The target is the ribbon-helix-helix protein CopG domain-containing protein from Cyanophyceae.

Target sequence: MKRDIQGKFALKNDDYRRVRSLRITDDTWKELGIASECLGMTRADYLEEMVRKDFFPRSTWENSEIHPSITRYEEEIDKLQVQILNLQKENSAAKSKTVITFFQEVVDMPAIRDHILFELKLGRQASGYRAAKKALNRLIAELKRMAETLD

Starting minibinder sequence: SMRLKMNSMDLTFALAAGDIRAQKSALSAVKSTVRQLEREARSEREKRSVAYNKELAADLEELVRKMDAN

In silico complex, binder last:
């Protein structure tokens, strides 16, 4: 929120803003809106912020030295990409641990096994029933063992 | 591995739900994860664990076939 410390509606900073006219495509206007909305600001605020943070290139390829803020921008992007990857990795691990813990504490695996066996529509003495029961018991034992090794 | 645990849970729920497409998908994921663990196994303990899980995956594949035939 860009209100000054005095709490009144004020210009978003102390700077006067003149009205400017731009001819841009509908697609550009839409993307600008998506980007600004994600940050909780207007398109105008977003553009002012981008310029203030020096995120736009300032040099031509023929007469330019590498602009320091372009290099800083690239470094910041790399840092954020690594951070996102790390956070995604941590989130995935935490979610998996939570799901497995919930599965062990809440889910009645023997009841699920018996339901699956019932759906086979085989007699309890049939070799197919016995094989399925053995496989399901092993699966349940492995899930229990794997959950215990999480800690 | 955590991946194998998640694949095994998915298969368990798919079996319980009677969702044959989900069962086949989860079984494929289990088999793929076991194959990856086999490539990574170094110690005899790890190799025995892989062998056990390969046998279990084969038994579960047969179960999925029986469920599909139902």
């Amino acid at each position: 929120m860009k209100r000054d410390i005095q709490g009144k509606f004020a210009l978003k900073n102390d700077d006067y803003r003149r009205v400017r006219s731009l001819r841009i495509t509908d697609d550009t206007w839409k993307e600008l809106g998506i980007a600004s909305e994600c940050l909780g600001m207007t398109r105008a605020d977003y553009l002012e912020e981008m310029v203030r943070k020096d995120f736009f290139p300032r040099s031509t390829w023929e007469n330019s030295e590498i602009h320091p803020s372009i290099t800083r921008y690239e470094e910041e992007i790399d840092k954020l990409q690594v951070q996102i990857l790390n956070l995604q990795k941590e989130n995935s691990a935490a979610k998996s641990k939570t799901v497995i813990t919930f599965f062990q504490e809440v889910v009645d695996m023997p009841a699920i096994r018996d339901h699956i066996l019932f759906e086979l529509k085989l007699g309890r003495q049939a070799s197919g029933y016995r094989a399925a029961k053995k496989a399901l018991n092993r699966l349940i034992a492995e899930l229990k063992r794997m959950a215990e090794t999480l800690d | 591995s955590m991946r194998l645990k998640m694949n095994s849970m998915d298969l368990t729920f798919a079996l319980a739900a009677g969702d044959i497409r989900a069962q086949k998908s989860a079984l494929s994921a289990v088999k793929s994860t076991v194959r990856q663990l086999e490539r990574e196994a170094r110690s005899e303990r790890e190799k025995r664990s892989v062998a056990y899980n390969k046998e279990l995956a084969a038994d579960l594949e047969e179960l999925v076939r029986k469920m599909d035939a139902n």

All structures here are computed, and every statement about binding is a prediction drawn from a modelled interface rather than a measurement.

## Mutant 1: p.Met9Phe

Predicted affinity following p.Met9Phe turns out lower. In the parent, the best design so far, Met9 of helix 1 rests against target Val99, Ile100 and Phe103, whereas the mutant cannot be placed reliably on the target. A rigid ring may fit poorly where flexible methionine can adapt. Met9 stays.

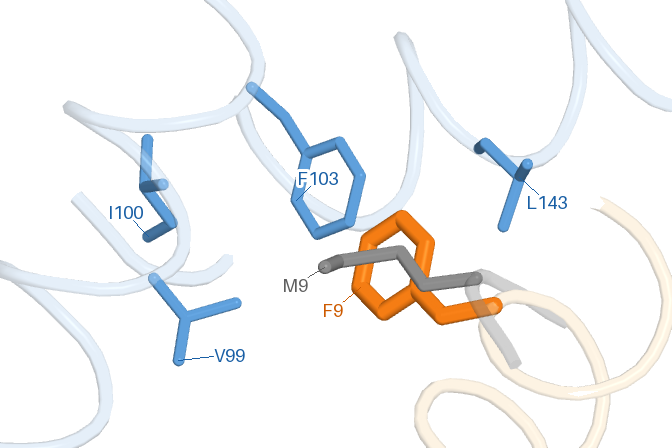
The p.Met9Phe site, with the old side chain in gray, the new one in orange, and target Val99, Ile100, Phe103 and Leu143 in blue. Each close-up shows one of several predicted models, with close polar atoms joined by dashes; some don't hold up in repeat predictions, and the text doesn't count them.

## Mutant 2: p.Asp59Gly

The change under evaluation is p.Asp59Gly, and the mutant is predicted to bind far more loosely than the parent. Binder Asp59, in helix 3, forms a salt bridge with target Arg138; with glycine, no dependable complex emerges. Losing the charge pair probably matters, and glycine may also loosen the helix. The parent is kept.

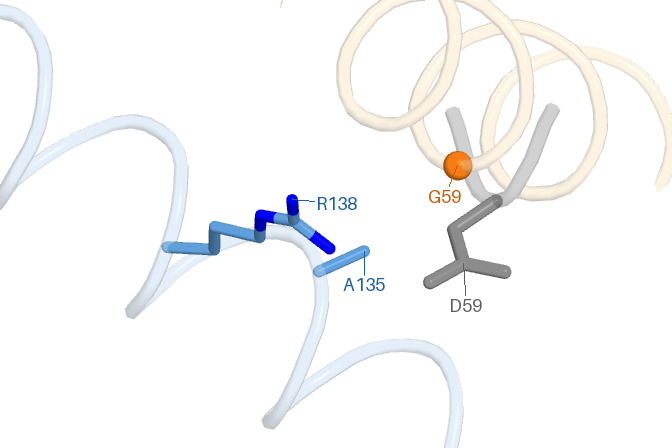
The p.Asp59Gly site beside target Ala135 and Arg138.

## Mutant 3: p.Ser8Tyr

Upon p.Ser8Tyr, the complex is predicted to form more readily. Binder Ser8 reaches only target Leu143, while tyrosine also lies against Leu139, Glu142 and Met146. Covering more of this largely nonpolar surface plausibly explains the gain, although binder Tyr52 loses its packing against target Glu142. This mutant becomes the parent.

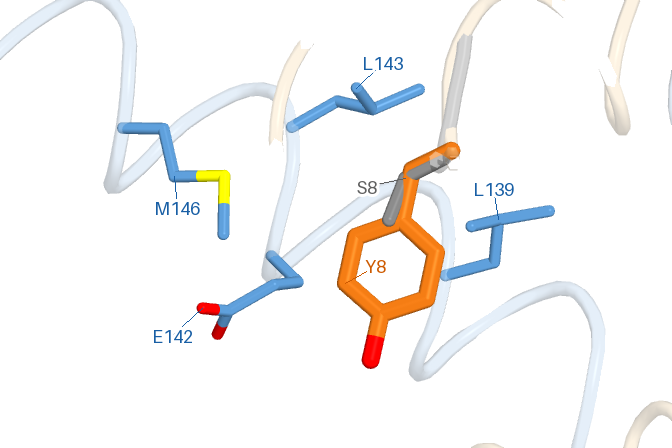
The p.Ser8Tyr site with target Leu139, Glu142, Leu143 and Met146.

## Mutant 4: p.Asn70Gln

When binding is computed for p.Asn70Gln, the result is near parity with the parent. The binder's terminal Asn70 hydrogen-bonds to the backbone of target Glu119 and Leu120 and leans on Leu120. Glutamine keeps only the Leu120 interactions, suggesting that the bond to Glu119 adds little. Asn70 is retained.

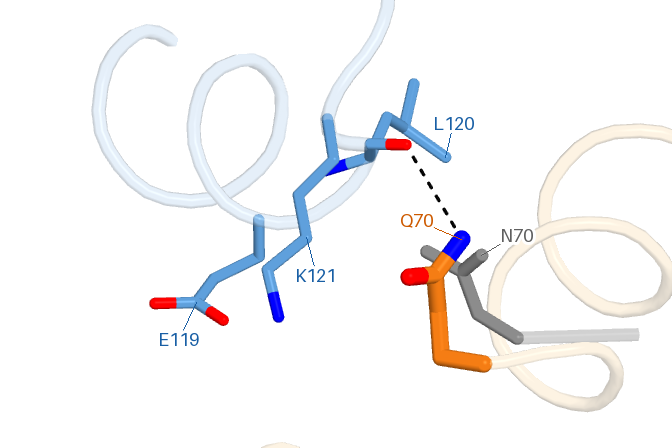
The p.Asn70Gln site with target Glu119, Leu120 and Lys121.

## Mutant 5: p.Asn70Gly

For p.Asn70Gly, the prediction is that binding stays essentially flat. Glycine gives up all of asparagine's steady contacts, while binder Tyr52 regains target Glu142. Hydrogen bonds at a chain end may be worth little because water readily replaces them. The change is not carried forward.

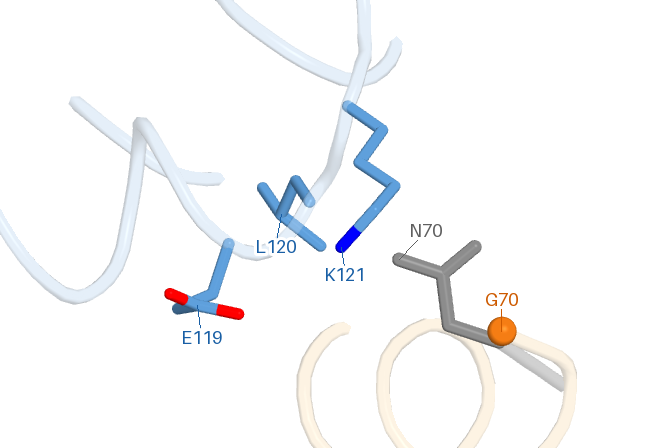
The p.Asn70Gly site near target Glu119, Leu120 and Lys121.

## Mutant 6: p.Leu4Arg

Once p.Leu4Arg is introduced, the modelled interaction persists at about the same strength. Arginine preserves leucine's contact with target Met146 and adds a salt bridge to Glu142. The cost of desolvating and ordering a long charged side chain may cancel the benefit. Leu4 remains in the binder.

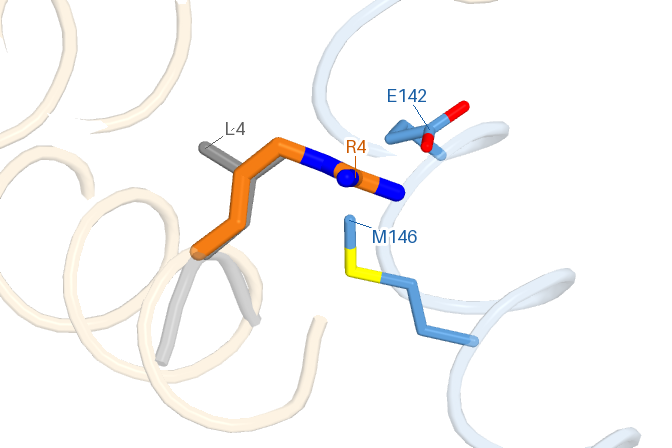
The p.Leu4Arg site with target Glu142 and Met146.

## Mutant 7: p.Glu55Gly

Computed affinity following p.Glu55Gly turns out roughly unchanged. The salt bridge from binder Glu55 to target Arg138 disappears, and binder Met9 and Thr12 lose touch with target Ile100 and Phe103, respectively. This bridge appears dispensable, whereas the same substitution at binder Asp59 is costly. The parent stands.

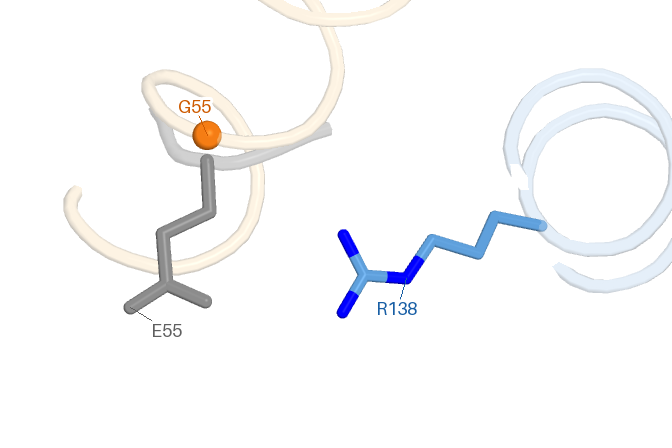
The p.Glu55Gly site opposite target Arg138.

## Mutant 8: p.Leu56Ile

With p.Leu56Ile under evaluation, the binder is expected to hold the target about as tightly as the parent. Both isomers sit against target Arg138 and Glu142, and binder Tyr52 picks up contact with Glu142. The site seems tolerant of either branching pattern, and leucine is kept.

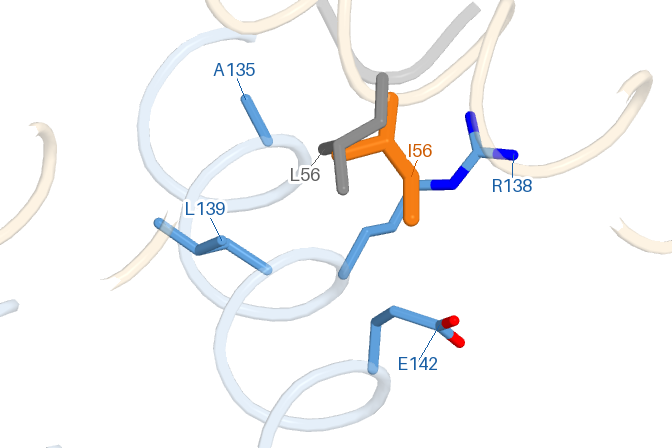
The p.Leu56Ile site among target Ala135, Arg138, Leu139 and Glu142.

## Mutant 9: p.Phe13Tyr

Upon p.Phe13Tyr, the modelled complex forms about as readily as before. Binder Phe13 touches target Phe103, but tyrosine finds no lasting partner; elsewhere, binder Leu56 gains target Leu139. Either the aromatic contact is minor or the new one offsets its loss. The change is set aside.

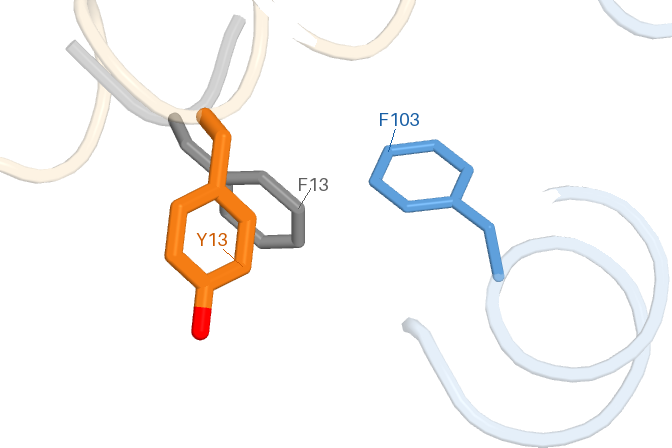
The p.Phe13Tyr site beside target Phe103.

## Mutant 10: p.Tyr8Phe

Examining p.Tyr8Phe gives predicted binding on a par with the parent. Phenylalanine retains target Leu139 and Glu142 but drops tyrosine's contacts with Leu143 and Met146. The ring, rather than the hydroxyl, therefore seems to supply the benefit. The binder keeps Tyr8.

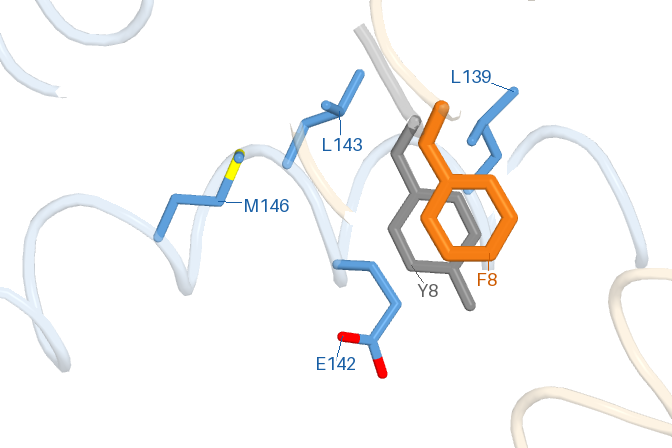
The p.Tyr8Phe site with target Leu139, Glu142, Leu143 and Met146.

## Mutant 11: p.Leu60Asp

The call for p.Leu60Asp is that predicted binding is sharply down. Binder Leu60 nestles against target Ala135 and Leu139, and the mutant yields no trustworthy bound arrangement. A carboxylate here would probably have to shed water without gaining a polar partner. Leu60 stays.

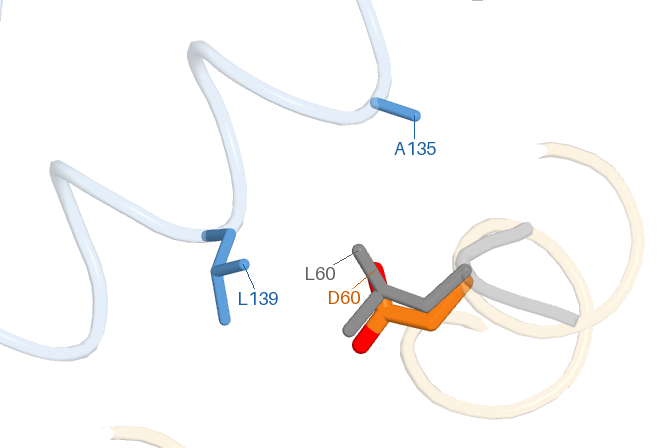
The p.Leu60Asp site facing target Ala135 and Leu139.

## Mutant 12: p.Asn70Met

Once p.Asn70Met is in place, the predicted interaction remains much as it was. Methionine trades the hydrogen bonds to the target backbone for packing against Glu119, Leu120 and Lys121, while binder Met9 and Met67 lose target Ile100 and Ile116, respectively. The terminal position again seems indifferent to side-chain chemistry, and the parent is retained.

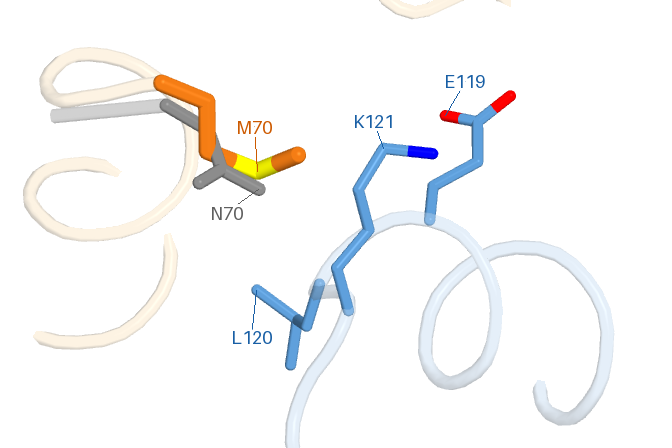
The p.Asn70Met site alongside target Glu119, Leu120 and Lys121.

## Mutant 13: p.Tyr8Val

Expected affinity following p.Tyr8Val turns out far lower. Binder Tyr8 spans target Leu139, Glu142, Leu143 and Met146, but the valine mutant has no reliable placement. Hydrophobicity alone seems insufficient: valine lacks a ring's reach, and its β-branching may sit awkwardly in the helix. Tyrosine is kept.

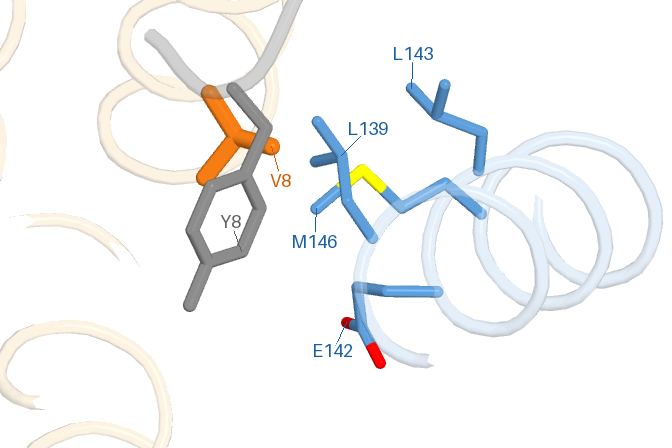
The p.Tyr8Val site with target Leu139, Glu142, Leu143 and Met146.

## Mutant 14: p.Tyr52Arg

Here p.Tyr52Arg is evaluated, and the result is a binder predicted to be tighter than the parent. Binder Tyr52 only grazes target Arg138 and Glu142, whereas arginine forms a salt bridge with Glu142 and lies against target Arg145 despite their like charges.

Elsewhere, binder Asn53 gains a hydrogen bond to Glu142 as binder Tyr8 loses contact with it, and binder Thr12 and Leu56 reach target Met109 and Leu139, respectively. The polar network around Glu142 plausibly outweighs the nearby repulsion. This mutant becomes the parent.

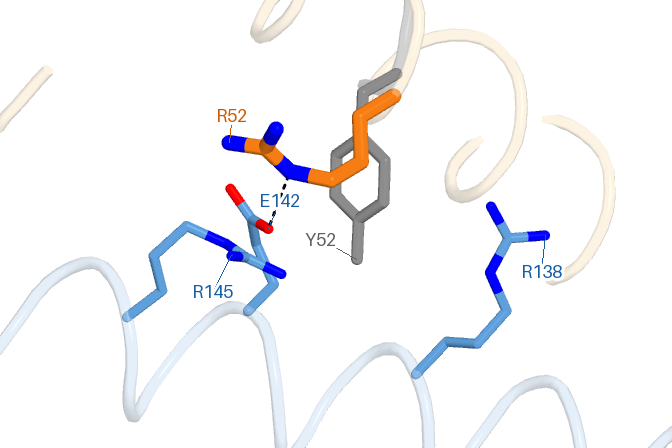
The p.Tyr52Arg site with target Arg138, Glu142 and Arg145.

## Mutant 15: p.Asp59Thr

Upon p.Asp59Thr, the complex is computed to form far less readily. Aspartate contacts target Ala135 and pairs with Arg138, while neutral threonine merely brushes them. Added packing of binder Glu55 against Arg138 does not compensate. Together with the glycine mutant, this points to a need for the carboxylate, and Asp59 is retained.

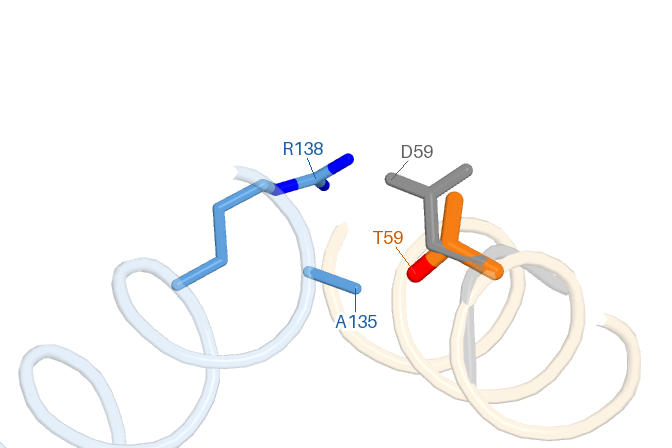
The p.Asp59Thr site beside target Ala135 and Arg138.

## Mutant 16: p.Lys5Phe

When binding is modelled for p.Lys5Phe, the result is a gain over the parent. Binder Lys5 lies against target Ile100, Met146 and Leu150; phenylalanine keeps these and adds Val99, Phe103, Leu143 and Ala147. Binder Met2 also gains target Val99 and Leu150, and binder Met9 exchanges target Ile100 for Leu143. An uncharged ring probably fills this nonpolar pocket better than lysine can. The change is kept.

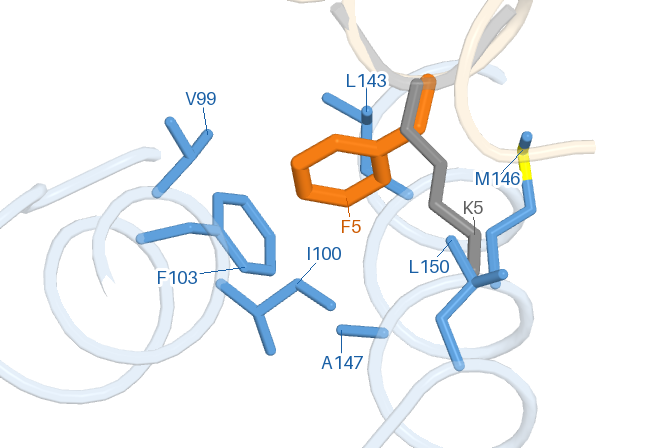
The p.Lys5Phe site among target Val99, Ile100, Phe103, Leu143, Met146, Ala147 and Leu150.

## What the predictions favor

The best design combines p.Lys5Phe, p.Ser8Tyr and p.Tyr52Arg, and is predicted to bind far better than the starting design, with a confidently modelled interface.

Final sequence: SMRLFMNYMDLTFALAAGDIRAQKSALSAVKSTVRQLEREARSEREKRSVARNKELAADLEELVRKMDAN

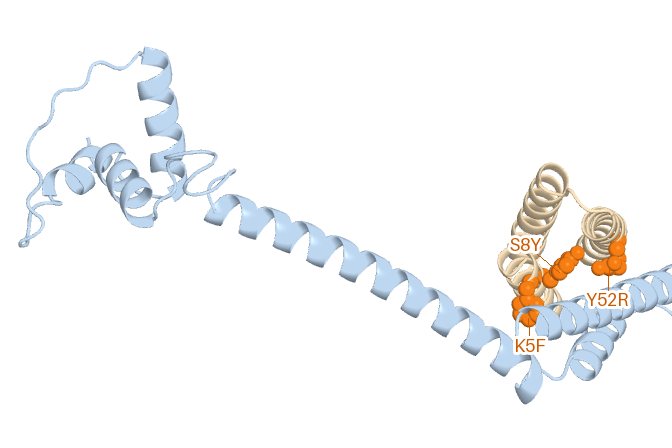
The whole final complex, with the target in pale blue, the binder in pale orange, and side chains that differ from the start as orange spheres.

On binder helix 1, the predictions favor phenylalanine at position 5, in the pocket lined by target Val99, Phe103, Leu143 and Met146, and tyrosine or phenylalanine at position 8, over target Leu139. On helix 3, they favor Leu60 against target Leu139, together with complementary charges: Asp59 for target Arg138 and Arg52 for target Glu142.

Binder positions 4, 13, 55, 56 and 70 tolerate the changes tried, so a salt bridge or hydrogen bond does not by itself ensure better predicted binding. The substitutions to avoid are phenylalanine in place of flexible Met9, a small side chain at position 8, an acidic one at position 60, and those that remove the carboxylate at position 59.